The target is the HTH TFE/IIEalpha-type domain of transcription factor E from Methanococcus maripaludis.

Target sequence: ENPLIQQVLFEIMDEDVVGFDVLSVLINTNEVTDDEISRQLDVKLNNIRRILYKLYEARLVDYNREKDEETNWYTYTWKPSLEKVP

Starting minibinder: QSSFVAIIIALFQASPEELEQAIPSNESLEAYVRSNPFINKKEKRKIIRLIRKMIKVIKLILKKLQ

Predicted starting complex, target first:
């Protein structure tokens, strides 16, 4: 038994497991809204946003904000960063 | 910085060869966890789910690099 391996795996939170799912969607679609990620994964939007901002702070994802001219509402689309983290 | 973010940074910095080697390495870790009688069933399920999701991400990154 290797208790060090078990200790490292125990430090990963349930939120981190959802984070792998979010990354899978981002990499597979290349560009997707936070609302769509929330719908695909059946995870509350606020949780998706928290994960996306954590990834954004680490430079693993980027977003683009576009104004919908018909509604005047802003839409946020997220994508994985093609530029790898140094 | 969380353990999740550190793992993803390492995956994004890895070469295609390192990513290809990480798949069987993590499959071996899954087998070790699955067969370990000192890990309770609930924790086995949690750990194996994580390993499988990480392998999925690795495969997606490799696909995009091709």

Every structure and outcome here is a prediction, with no affinity measurement behind it.

Problem: Binder Met54 rests on target Phe20 and binder Leu60 on target Ser24 and Ile27, while binder Leu29 and Arg49 only graze the target. What do L29W, R49F, M54Y and L60Y do?

Solution: The design ranks slightly lower than the start. In a different pose, Tyr54 hydrogen-bonds to target Asp21, and Tyr60 to the backbone of target Leu60 and Ser81. New hydrogen bonds need not mean an overall gain.

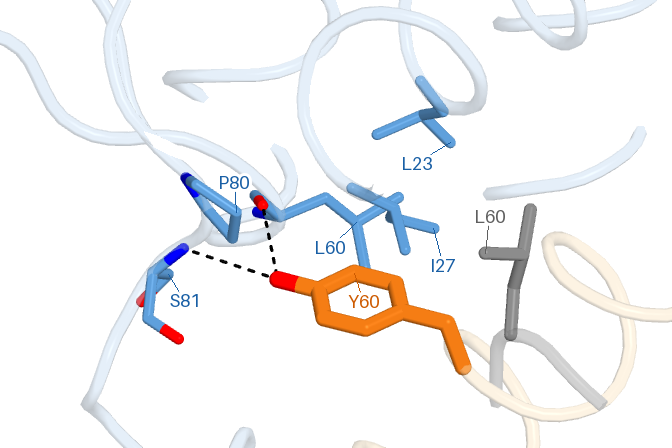
L60Y near target Ile27, Leu60 and Ser81, with the old binder overlaid on the new pose (old side chain gray, new orange, target residues blue). Here and below, any dashes link polar atoms that lie close in one sampled model; the description keeps to bonds found in a majority of the models.

Problem: Binder Ile7 touches target Phe20; binder Asn40 and Glu43 have no stable partner. How do I7V, N40S and E43Q fare?

Solution: Predicted affinity is slightly lower. Val7 adds target Leu4, Ile5 and Val8, but the binder's third helix loses contacts with target Phe20 and Ile27, perhaps offsetting that gain.

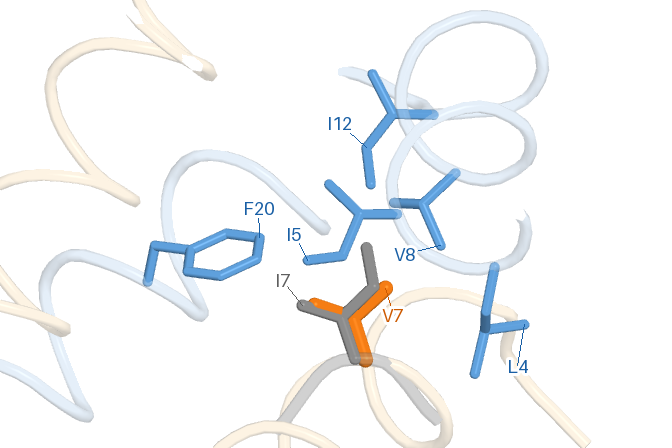
I7V beside target Leu4, Ile5, Val8 and Phe20.

Problem: Phe4, in the binder's first helix, nestles against target Asp16, Gly19, Phe20 and Leu55. What about F4M alone?

Solution: It ranks slightly lower. Met4 keeps these partners except Leu55, suggesting that a flexible chain fills this site less completely here than a ring.

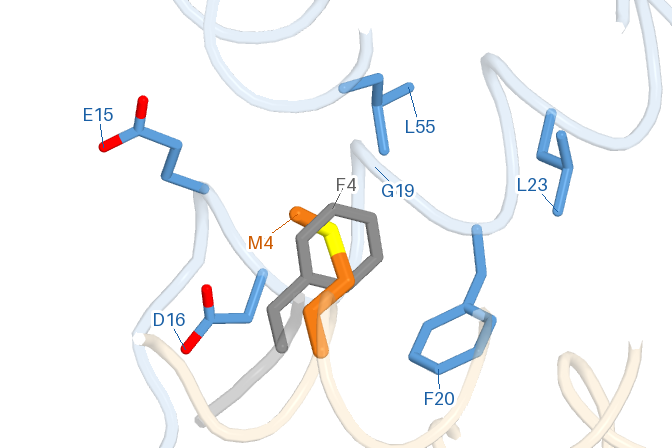
F4M among target Asp16, Gly19, Phe20 and Leu55.

Problem: Unlike Phe4, binder Asn36, Ile39 and Leu65 make little or no contact. What follows from F4Y, N36T, I39Q and L65Q?

Solution: Predicted affinity is far lower, and no reliable pose emerges. Burying tyrosine's hydroxyl may be costly, but no single mutation can be blamed.

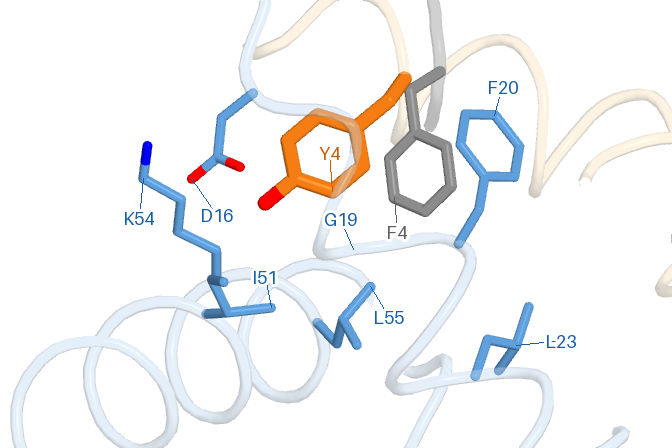
F4Y with target Asp16, Phe20 and Leu55.

Problem: Leu50, in the binder's third helix, lies against target Ile12 and Phe20. What does L50Y change?

Solution: The design ranks far higher and becomes the current lead. Tyr50 contacts target Met13, Asp16 and Phe20 and hydrogen-bonds to Asp16. Its ring probably covers this partly nonpolar patch better, while its hydroxyl suits the acidic neighbor.

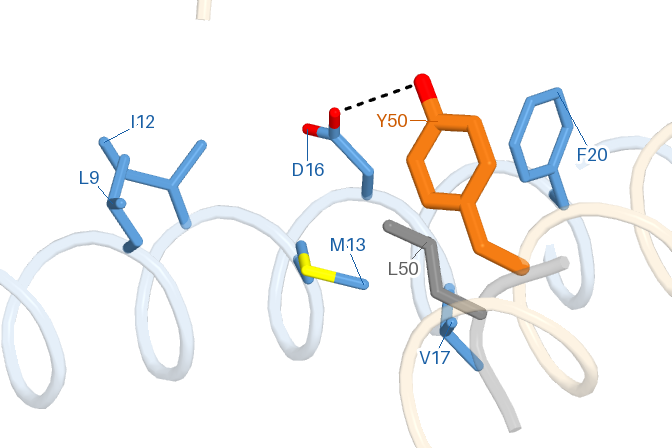
L50Y beside target Met13, Asp16 and Phe20.

Problem: Binder Phe4 still adjoins target Phe20, and binder Ile9 and Phe12 both meet target Leu60. How do F4A, I9A and F12K compare?

Solution: They rank far lower. The pose shifts and both alanines reach fewer partners. Lys12 hydrogen-bonds to the target backbone, apparently without making up for the lost nonpolar bulk.

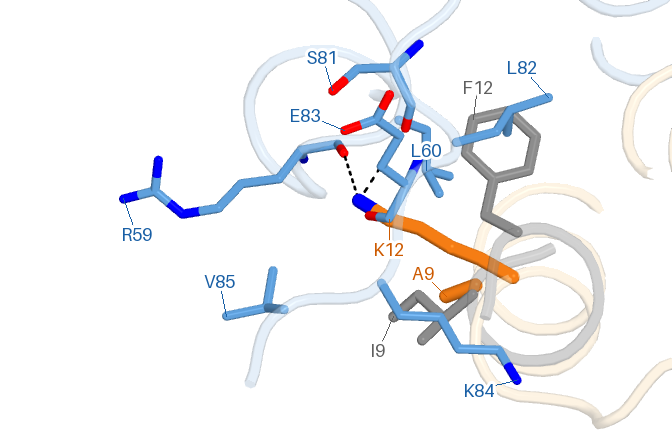
F12K and I9A near target Arg59, Leu60, Ser81 and Glu83.

Problem: Binder Ile9 touches target Leu60 and Val85, binder Ile47 touches target Met13, and binder Phe38 has no lasting contact. What comes of I9K, F38S and I47T?

Solution: Predicted affinity is slightly higher, and all three mutations carry forward. Lys9 lies against target Ala58 and Leu60, Thr47 meets target Leu9 and Ile12, and Ser38 stays unengaged. Lysine's hydrocarbon stem may stand in for isoleucine, though its contribution is not isolated.

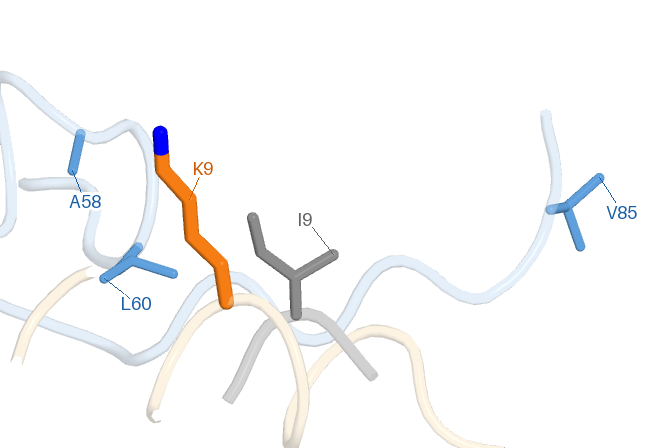
I9K beside target Ala58, Leu60 and Val85.

Problem: Binder Phe4 and Val57 contact target Phe20; binder Phe12 covers target Leu60, Ser81 and Leu82; binder Leu11 brushes target Lys84. What happens with F4K, L11Y, F12W and V57K?

Solution: The design ranks far lower and cannot be placed with confidence. Putting two charges beside the ring of target Phe20 is a plausible cause.

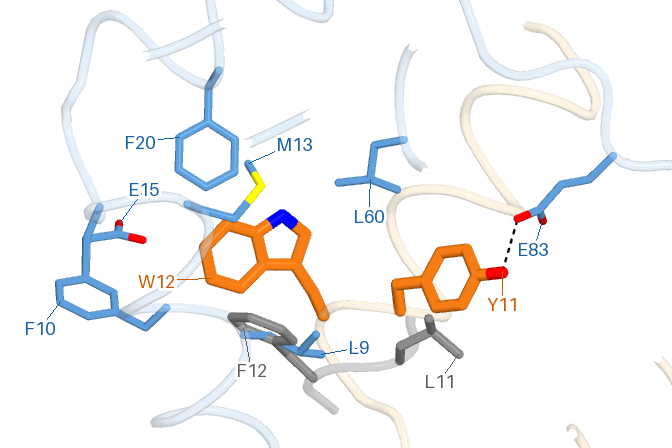
F12W and L11Y, with the old binder overlaid on the new pose, near target Phe10, Met13 and Phe20.

Problem: Binder Val5 touches target Lys54, binder Phe12 sits by target Leu60, and binder Tyr50 now spans target Ile12, Asp16, Val17 and Phe20. Where do V5Y, F12I and Y50V land?

Solution: Far lower in predicted affinity. In a shifted pose, Tyr5 adds target Leu55, Ile12 loses target Ser81, and Val50 reaches only target Leu9. Valine is probably too short to replace the ring.

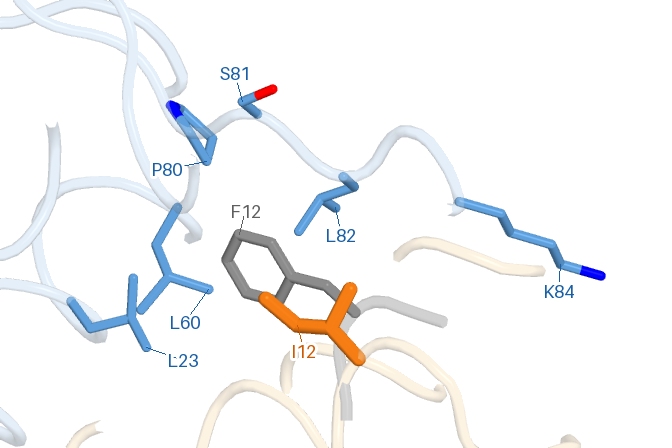
F12I near target Leu60, Ser81 and Leu82.

Problem: Binder Phe4, Ile8, Tyr50 and Met54 all contact target Phe20. What is the effect of F4M, I8A, Y50F and M54A?

Solution: The ranking is about unchanged, so the current lead stays. Met4 adds target Leu55, Ala8 keeps only target Leu60, and Ala54 still meets target Phe20. Phe50 retains tyrosine's partners, suggesting that the ring matters more than the hydroxyl.

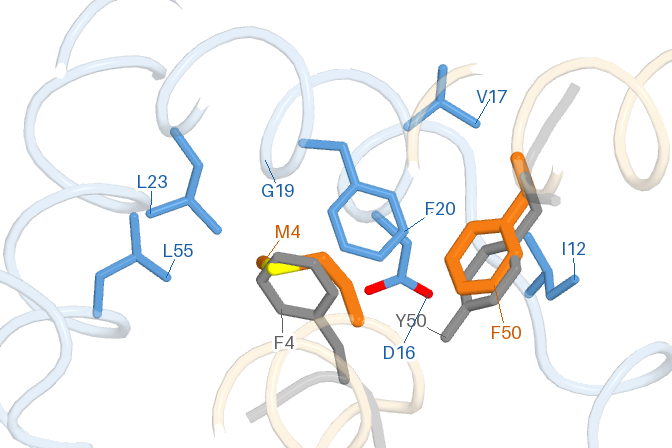
F4M and Y50F among target Ile12, Asp16, Phe20 and Leu55.

Problem: Binder Phe4 covers target Asp16, Gly19 and Phe20; binder Glu43 grazes target Leu9; binder Leu65 meets target Lys84. How do F4A, E43R and L65K do?

Solution: Predicted affinity is far lower. The pose moves, Ala4 loses target Gly19, Arg43 makes only glancing contacts, and Lys65 meets target Val85. Both designs with Ala4 shift, so bulk here may hold the first helix in place.

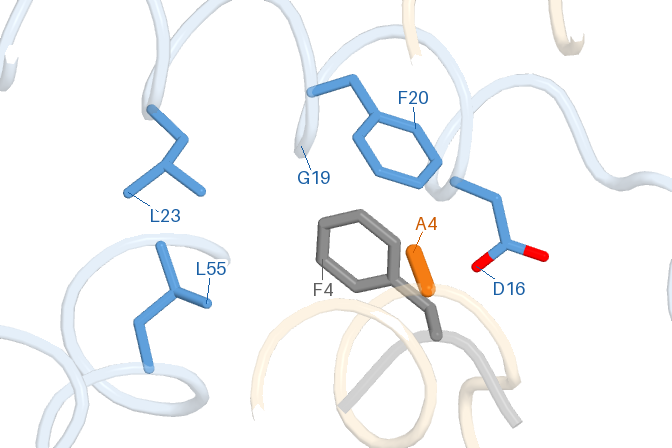
F4A beside target Asp16, Gly19 and Phe20.

Problem: With binder Phe4 and Glu43 placed as before, binder Ile8 touches target Phe20, Leu23 and Leu60, and binder Tyr32 touches target Ile5. What do F4M, I8S, Y32R and E43Q yield?

Solution: This design ranks higher and becomes the current lead. Met4 adds target Leu55, and Gln43 hydrogen-bonds to the backbone of target Leu9. Ser8 keeps only target Leu60, and Arg32 skims target Glu1. Glutamine can donate a hydrogen bond where glutamate cannot, but E43Q and F4M also appear in lower-ranked designs, so any benefit seems to depend on context.

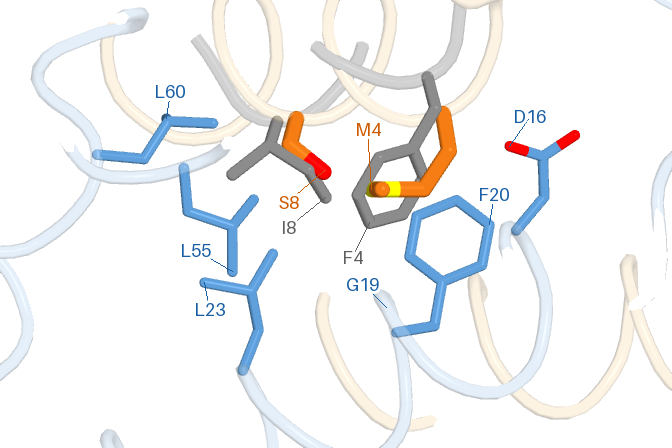
F4M and I8S near target Phe20, Leu55 and Leu60.

Problem: Binder Ser8, Tyr50 and Ile61 rest on the target's Leu60, Asp16 patch and Ile27, respectively; binder Asn26 brushes target Ile5. What about S8M, N26W, Y50W and I61L?

Solution: They rank far lower. Met8 adds target Phe20 and Leu23, Trp26 stays marginal, and Leu61 keeps target Ile27. However, Trp50 loses target Asp16, and binder Met4 loses target Gly19 and Leu55. The larger side chains may crowd the interface.

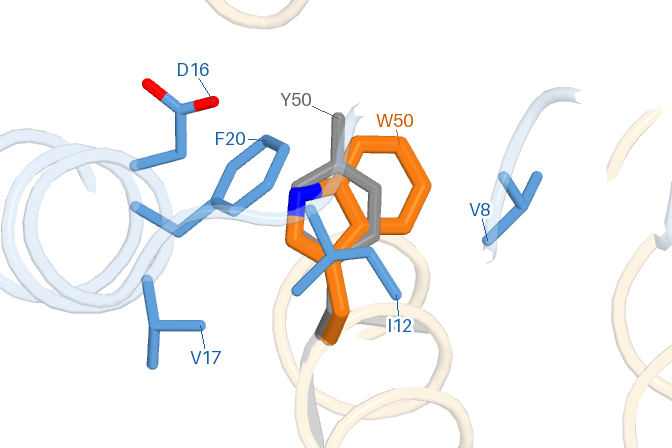
Y50W beside target Ile12, Asp16, Val17 and Phe20.

Problem: Binder Val5 leans on target Lys54. How does V5Y fare alone?

Solution: Predicted affinity is about the same, and the mutation is not kept. Tyr5 adds target Leu55 and Ala58 and hydrogen-bonds to target Glu15. Binder Met4, Ile7 and Lys9 each give up contact, which may cancel the gain.

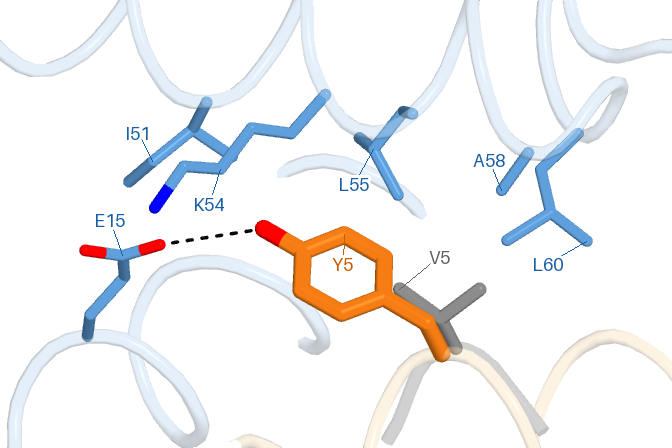
V5Y among target Glu15, Lys54, Leu55 and Ala58.

The best design carries F4M, I8S, I9K, Y32R, F38S, E43Q, I47T and L50Y. It ranks far higher than the start, with a confidently predicted interface.

Final sequence: QSSMVAISKALFQASPEELEQAIPSNESLEARVRSNPSINKKQKRKTIRYIRKMIKVIKLILKKLQ

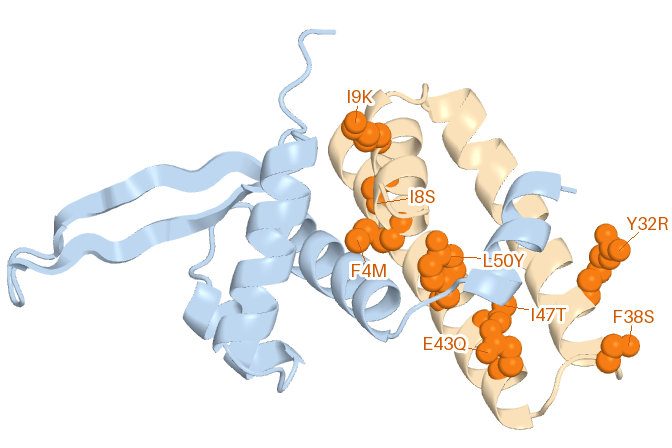
The final complex, with the target pale blue, the binder pale orange and side chains changed from the start as orange spheres.

The predictions favor a binder whose first and third helices surround target Phe20 with largely nonpolar side chains. The clearest preference is at binder position 50, for a single aromatic ring reaching target Asp16: tyrosine, or possibly phenylalanine. Binder position 4 suits methionine or phenylalanine. Binder Phe12 covers target Leu60, binder Lys53 forms a salt bridge with target Asp21, and binder Leu60 and Ile61 meet target Ile27, though none is tested alone. Binder positions 8 and 9 accept serine and lysine, respectively.

The predictions disfavor alanine, lysine or tyrosine at binder position 4, valine or tryptophan at 50, lysine at 57, and replacing Phe12, although each warning comes from combined mutations. Above all, they favor preserving the packing around target Phe20 over adding hydrogen bonds at the edges.